# Nanobody replacements against a RelE/ParE family toxin

The target was a type II toxin-antitoxin system RelE/ParE family toxin from Acidobacteriaceae, possibly a single domain of it.

Target: MPLQVEYHKSAEKYLEKLDQPLQNRIKKKIEEIAAEPDNPRLSLPLAATTKRGSRVGKYRILLLVKEPLLYVVEVDSRGQIYRTL

Starting nanobody, numbered sequentially: EVQLVESGGGLVEAGGSLRLSCVASGLTSSIRAMAWFRQVPGQEREFVSHITVKLGFTYYADSVKGRFTISRDNAKNAMYLQMNELKPDDTAVYYCAARRAYGWGLRSPERYDFWGQGTQVTVSS

The two are predicted to dock like this:
């Protein structure tokens, strides 16, 4: 069963500032993750936390799975920059 | 102050379709999300679907997913619920709701600030 997605207010506000095509790409990725929350091609567990990470282009998506919900905790571009070292 | 007015309810045979409308008026620029809830007498209000106003992100209760579609017309400050393949179990009073706050709890009636009067949907077998 696909998880039901909810957004933290900071993630929702961040997404509102992006161009609509990018909003749609991020939404689509999150919906794919919600359908297959354990699929490592879509998201990966993060060390030392119960959260998972995913990416769309330079944007990092921080996620928390608490069945039956998928919480989108944060969306930003700074995490992408850290990882390209 | 926000006022919500539902319309489009009625009697329909099982397998049929209805389209509900909700028109918002007043300080509508403050609204961040809108939702449909439904209620059978003697039961608590049940989440049906919601839509976020600026992002247009939609979510559905499992019982209606694939059959119901929520949408919004920003120019008209209107929200719609297209209900297809209706079942007798869909019989309820349907309420439009709106909230000003961002964040969690979009499935919880207590997280919504404004409510319509409700419109009856009756699905005969």
């Amino acid at each position: 069963m696909p998880l039901q997605v909810e957004y933290h207010k900071s993630a929702e506000k961040y997404l509102e500032k992006l161009d609509q095509p990018l909003q749609n790409r991020i939404k689509k990725k999150i919906e794919e993750i919600a359908a297959e929350p354990d699929n490592p091609r879509l998201s990966l567990p993060l060390a030392a936390t119960t959260k998972r990470g995913s990416r769309v282009g330079k944007y990092r998506i921080l996620l928390l799975v608490k069945e039956p919900l998928l919480y989108v905790v944060e969306v930003d571009s700074r995490g992408q920059i850290y990882r390209t070292l | 102050e926000v006022q919500l007015v539902e319309s489009g309810g009625g009697l329909v045979e099982a397998g049929g379709s209805l389209r509900l409308s909700c028109v918002a008026s007043g300080l509508t620029s403050s609204i961040r999300a809108m939702a449909w809830f439904r209620q059978v007498p003697g039961q608590e209000r049940e989440f049906v679907s919601h839509i976020t106003v600026k992002l247009g992100f939609t979510y559905y209760a499992d019982s209606v997913k694939g059959r119901f579609t929520i949408s919004r017309d920003n120019a008209k400050n209107a929200m719609y619920l297209q209900m297809n393949e209706l079942k007798p179990d869909d019989t309820a009073v349907y309420y439009c709701a709106a909230r000003r706050a961002y964040g969690w709890g979009l499935r919880s009636p207590e997280r919504y600030d404004f409510w319509g009067q409700g419109t009856q949907v009756t699905v005969s077998s």

All structures and binding effects described here were computed, not measured.

## CDR3 and CDR2 contacts with strand and helix

The first design carried Arg107Asn in CDR3, where the arginine hydrogen-bonded to target Gln4. It was predicted to bind more loosely than the starting nanobody, which remained the parent sequence. No reliable pose emerged. Asparagine may have lacked the reach or charge needed beside the target's strand.

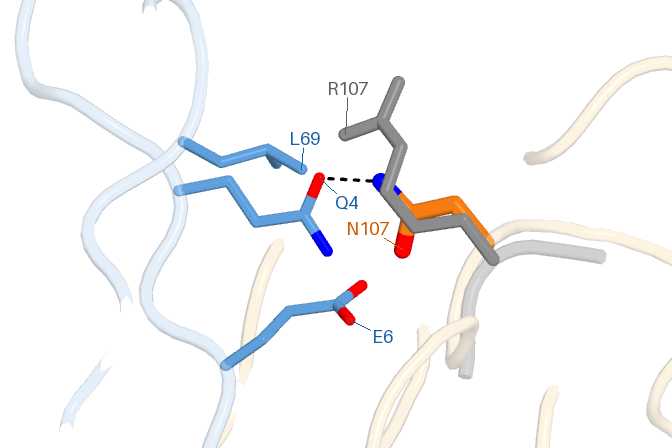
Arg107Asn near target Gln4, Glu6 and Leu69, with the old side chain gray, the new one orange and target residues blue. Dashes in these pictures mark polar contacts in a single prediction; some don't hold up in repeat predictions, and the text doesn't count them.

Lys54Ile replaced a CDR2 lysine that lay against target Glu16. It appeared beneficial to predicted binding and was carried forward. Ile54 packed on target Leu15 and Glu16, and its backbone hydrogen-bonded to Tyr7. Binder Arg32 gained a salt bridge to Glu16, while Arg107 lost its bond to Gln4. A nonpolar side chain probably suited the surface around Leu15 better than a charged one.

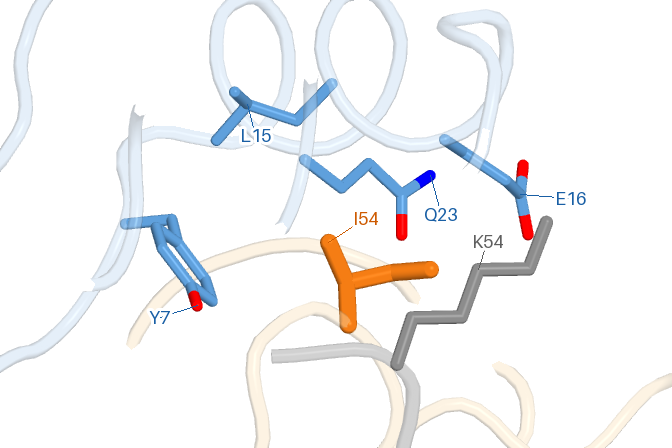
Lys54Ile near target Tyr7, Leu15, Glu16 and Gln23, with the old binder superposed on the new pose.

Phe57Met altered a ring that contacted target Val5, Tyr7, Lys27, Ile30 and Glu31. The variant lost much of its predicted affinity and was discarded. It could not be placed with confidence, suggesting that a flexible chain was a poor substitute for a flat aromatic face.

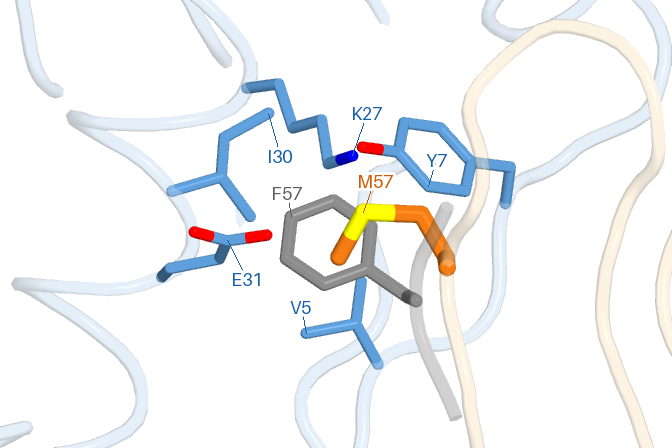
Phe57Met near target Val5, Tyr7, Lys27, Ile30 and Glu31.

Tyr102Trp changed a CDR3 residue that rested on target Lys9, Glu12, Lys13 and Glu16 and hydrogen-bonded to Glu16. It yielded a far looser binder in the model, with no dependable pose, and was dropped. The broad indole may have fitted this charged helix poorly or been unable to direct a hydrogen bond at Glu16.

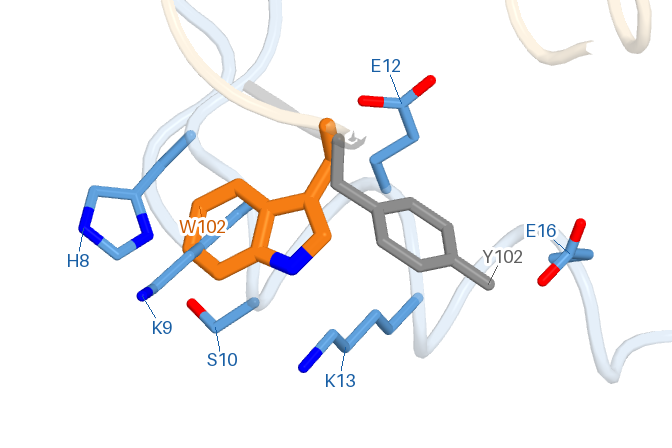
Tyr102Trp, superposed on the earlier design's pose, near target Lys9, Glu12, Lys13 and Glu16.

## The flanks at Gln4, Lys27 and Glu16

Tyr59Phe/Leu106Ile combined two replacements. Binder Tyr59 packed on target Gln4 and Leu69, whereas Leu106 only grazed Glu6. The pair appeared beneficial to computed binding and entered the parent sequence. Phe59 kept the tyrosine's contacts and added target Val5 and Glu6, while Ile106 stayed peripheral. The backbone of binder Gly56 gained a hydrogen bond to target Lys27, although the Arg32 salt bridge and Ile54 backbone bond disappeared. Removing the hydroxyl may have let the ring settle against the strand, but this design did not separate the two replacements.

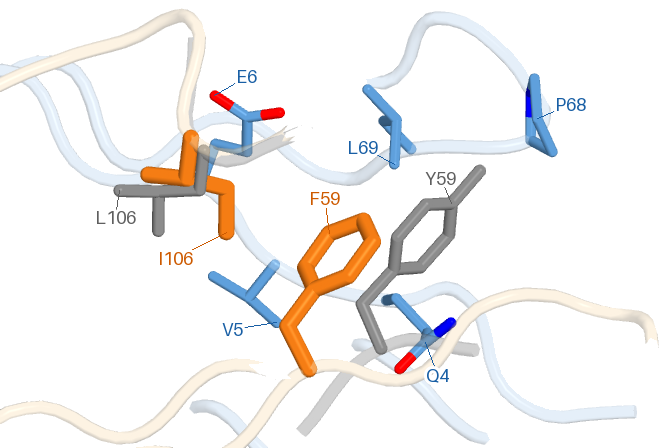
Tyr59Phe/Leu106Ile near target Gln4, Val5, Glu6 and Leu69.

Gly56Pro/Ile106Leu replaced the glycine bonded to target Lys27 and restored leucine at the position skirting Glu6. The variant lost predicted affinity and was not kept. Pro56 retained the backbone bond and also packed on Lys27, but neighboring binder residues shifted: Leu55 left target Glu16, Phe57 left Leu15 and Phe59 left Val5. Proline may have constrained CDR2 unfavorably, though an effect of Leu106 could not be excluded.

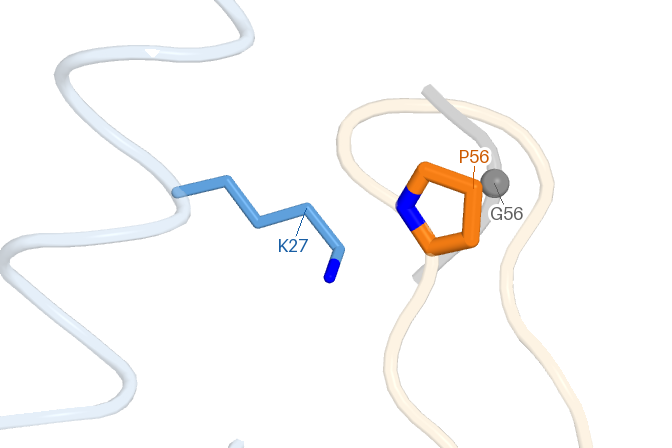
Gly56Pro beside target Lys27.

Arg32Tyr altered a CDR1 residue that by now made only marginal contact with target Glu16. It was predicted to yield a much looser binder and was set aside. No pose was well defined. So faint a contact did not explain the loss, but the arginine's charge may have complemented the acidic Glu12 and Glu16.

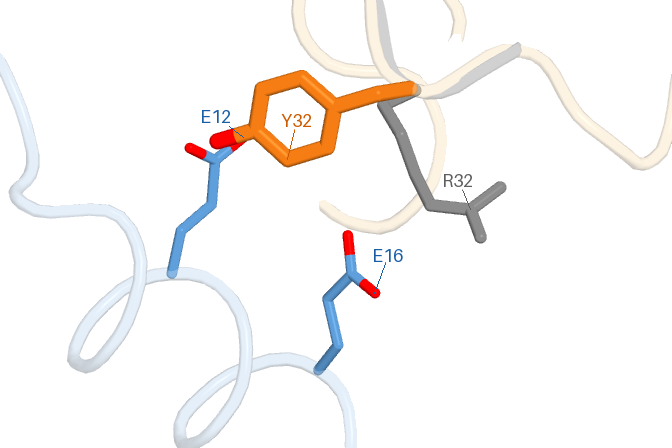
Arg32Tyr, superposed on the earlier design's pose, near target Glu12 and Glu16.

## Rings along the target's first strand

Phe59Met replaced the ring lying on target Gln4, Val5, Glu6 and Leu69. It appeared detrimental to predicted binding, so the parent sequence stood. Met59 no longer reached Leu69. The Gly56 bond to target Lys27 and a salt bridge from binder Arg99 to target Glu12 were also lost, although Arg107 regained its bond to Gln4. The thinner side chain probably covered the strand less well.

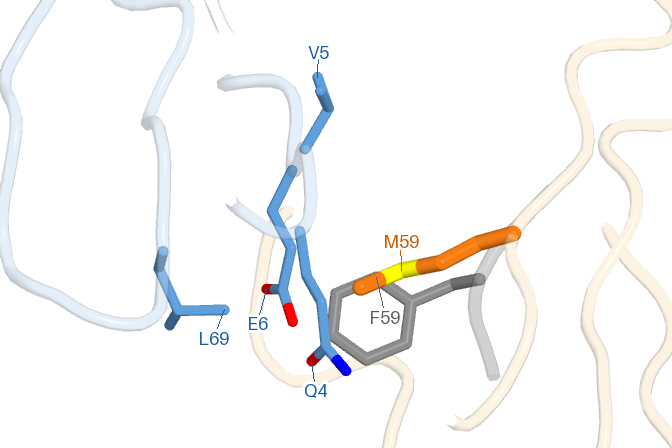
Phe59Met near target Gln4, Val5, Glu6 and Leu69.

Phe59Leu/Trp104Phe changed the same ring together with a CDR3 tryptophan that packed on target Glu6, Tyr7, His8 and Tyr71. The variant lost computed affinity and was not retained. Phe104 preserved the tryptophan's packing, whereas Leu59 touched only Gln4, and the Arg99 salt bridge was absent. The contacts pointed to position 59 without establishing it as the cause.

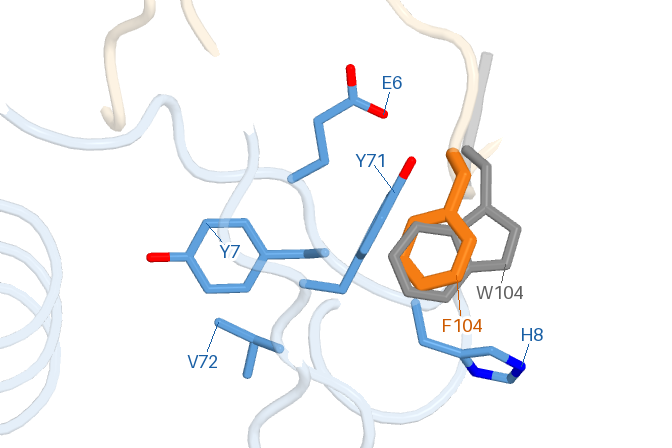
Trp104Phe near target Glu6, Tyr7, His8 and Tyr71.

Phe59Trp enlarged the ring that spanned target Gln4 to Glu6 and Leu69. It yielded a far looser binder by prediction and was rejected. Trp59 packed on target Gln4, Val5 and Tyr7 and hydrogen-bonded to the Val5 backbone, but it left Glu6 and Leu69, and binder Phe57 left target Leu15. The indole seemed to require a different seat, at a cost that its hydrogen bond did not repay.

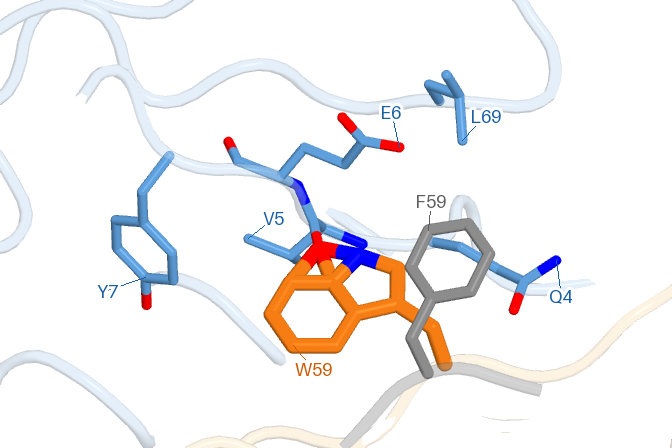
Phe59Trp near target Gln4, Val5, Glu6, Tyr7 and Leu69.

Phe59Tyr returned the hydroxyl to that ring while retaining Ile106. It appeared strongly detrimental to modelled binding and was dropped. Tyr59 moved onto target Val5 and Tyr7, away from Gln4, Glu6 and Leu69, and the Gly56 and Arg99 interactions were lost. The hydroxyl was probably hard to accommodate in the phenylalanine's position. This reversal supported Phe59 as the main source of the earlier gain from Tyr59Phe/Leu106Ile.

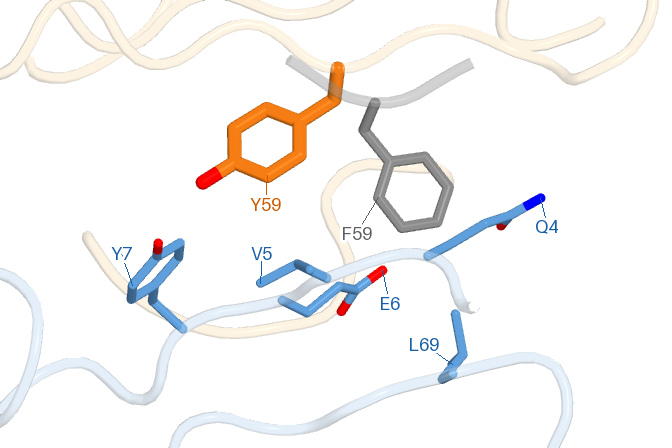
Phe59Tyr near target Gln4, Val5, Glu6, Tyr7 and Leu69.

Phe57Asp put a carboxylate in place of the ring then packed on target Tyr7, Leu15 and Lys27. The variant suffered a large loss of predicted affinity and was discarded. Its pose was unresolved. Any attraction to Lys27 was presumably outweighed by the loss of aromatic packing and the cost of a charge beside Leu15.

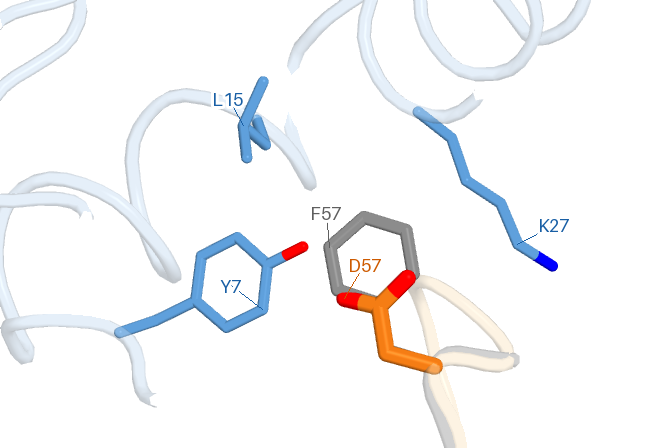
Phe57Asp, superposed on the earlier design's pose, near target Tyr7, Leu15 and Lys27.

Phe59Leu, this time alone, again replaced the ring on target Gln4, Val5, Glu6 and Leu69. It yielded a looser binder in the calculation and was not adopted. As before, Leu59 reached only Gln4 and the Arg99 salt bridge disappeared. Leucine, probably too short to cover the strand, could therefore account for the earlier double replacement's loss without Trp104Phe.

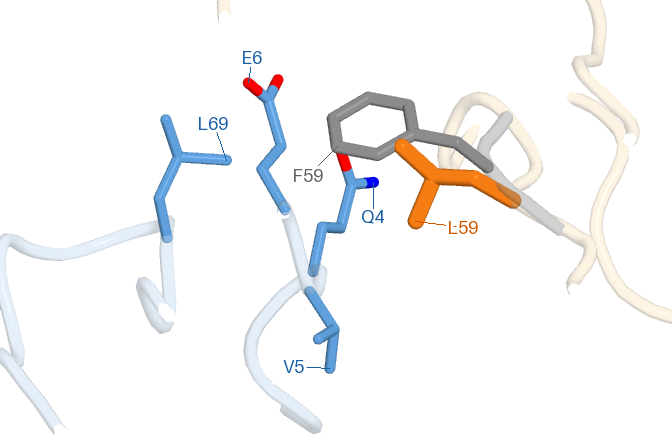
Phe59Leu near target Gln4, Val5, Glu6 and Leu69.

## CDR2 against the target's helices

Gly56Trp added a large side chain where the binder's backbone hydrogen-bonded to target Lys27. It appeared inconsequential for predicted binding, and Gly56 was retained. The backbone bond persisted, the Arg99 salt bridge was lost, and the indole found no packing partner on the target. It probably pointed away from the interface.

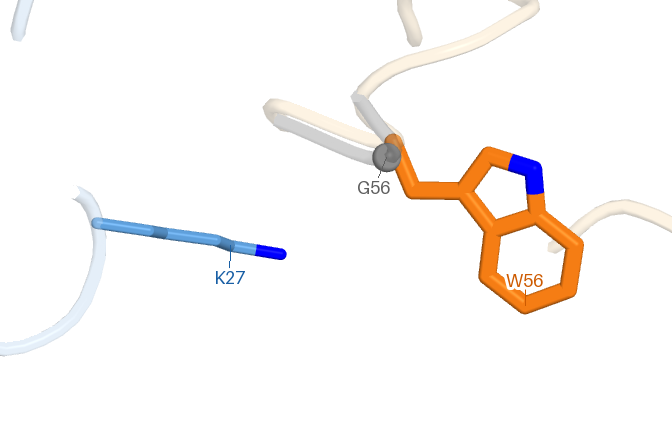
Gly56Trp beside target Lys27.

Leu55Ile changed the branching of a residue packed on target Leu15, Glu16 and Gln23. The variant roughly kept its computed affinity, leaving the parent sequence unchanged. Ile55 made the same contacts, suggesting that this patch accepted either aliphatic shape.

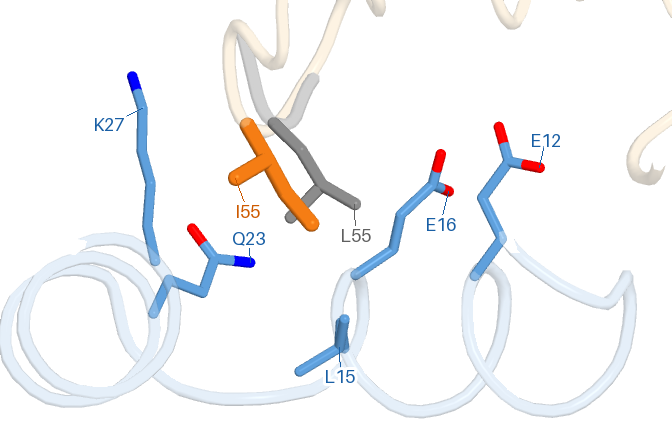
Leu55Ile near target Leu15, Glu16 and Gln23.

Phe57Trp enlarged the ring in contact with target Tyr7, Leu15 and Lys27. It was predicted to yield a tighter binder and became part of the parent sequence. Trp57 kept those contacts and extended to Gln23. Binder Phe59 shifted from target Gln4 and Glu6 toward Tyr7, Arg107 re-engaged Gln4, and the Gly56 bond was lost. The wider aromatic face probably filled the space between strand and helices more completely.

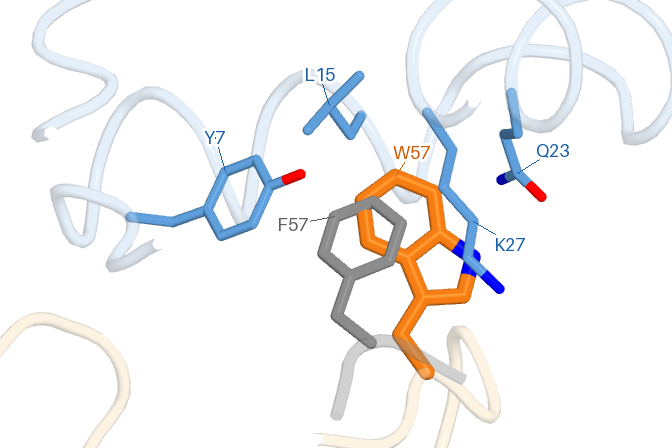
Phe57Trp near target Tyr7, Leu15, Gln23 and Lys27.

## CDR3 across Tyr7 and Glu16

Tyr102Arg/Trp104Phe changed two CDR3 residues. Tyr102 lay on target Lys9, Glu12, Lys13 and Glu16, with a hydrogen bond to Glu16. Trp104 packed on target Glu6, Tyr7, His8 and Tyr71 and hydrogen-bonded to the Tyr7 backbone. The pair appeared beneficial to predicted binding and was kept. Arg102 preserved the packing and formed a salt bridge with Glu16, despite approaching the like charge of Lys13. Phe104 retained its packing and the backbone-to-backbone bond with Tyr7, but lost the tryptophan's additional bond to that residue. The salt bridge was a plausible source of the gain, although neither replacement was tested alone.

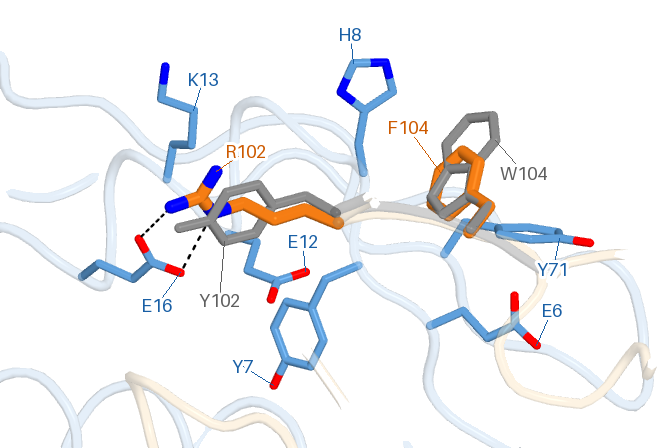
Tyr102Arg/Trp104Phe near target Glu6, Tyr7, His8, Glu12, Lys13, Glu16 and Tyr71.

## The assembled interface

The best design carried Lys54Ile/Phe57Trp/Tyr59Phe/Tyr102Arg/Trp104Phe/Leu106Ile. It was predicted to bind far better than the starting nanobody, and its interface was modelled with confidence.

Final nanobody: EVQLVESGGGLVEAGGSLRLSCVASGLTSSIRAMAWFRQVPGQEREFVSHITVILGWTFYADSVKGRFTISRDNAKNAMYLQMNELKPDDTAVYYCAARRARGFGIRSPERYDFWGQGTQVTVSS

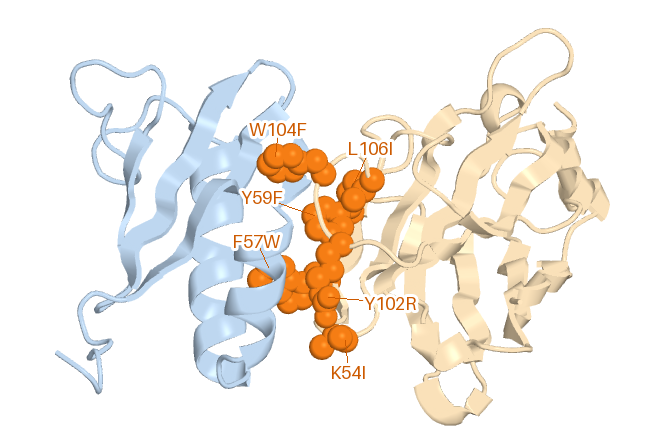
The final complex, with the target pale blue, the binder pale orange and side chains that differ from the start shown as orange spheres.

The predictions favored a nonpolar CDR2 over target Tyr7, Leu15, Glu16, Gln23 and Lys27. This meant isoleucine rather than lysine at binder position 54, leucine or isoleucine at 55, a large aromatic residue at 57 and phenylalanine at 59. Methionine or aspartate at 57 was strongly disfavored. At 59, aliphatic residues scored below phenylalanine, and tyrosine and tryptophan fared worse still. Bulk at 56 added nothing, and proline there remained suspect.

In CDR3, the predictions favored an aromatic residue at 104 against target His8 and Tyr71, with backbone bonds from binder positions 103 to 105 to target Glu12, Tyr7 and Glu6. Position 102 suited a side chain able to bond with target Glu16, with arginine in the best design, and did not tolerate tryptophan. Arg107, which finally packed on target Gln4, bonded to the Val5 backbone and formed a salt bridge with Glu6, was preferred to asparagine. Arg32 in CDR1 was strongly preferred to tyrosine, even where it made little direct contact.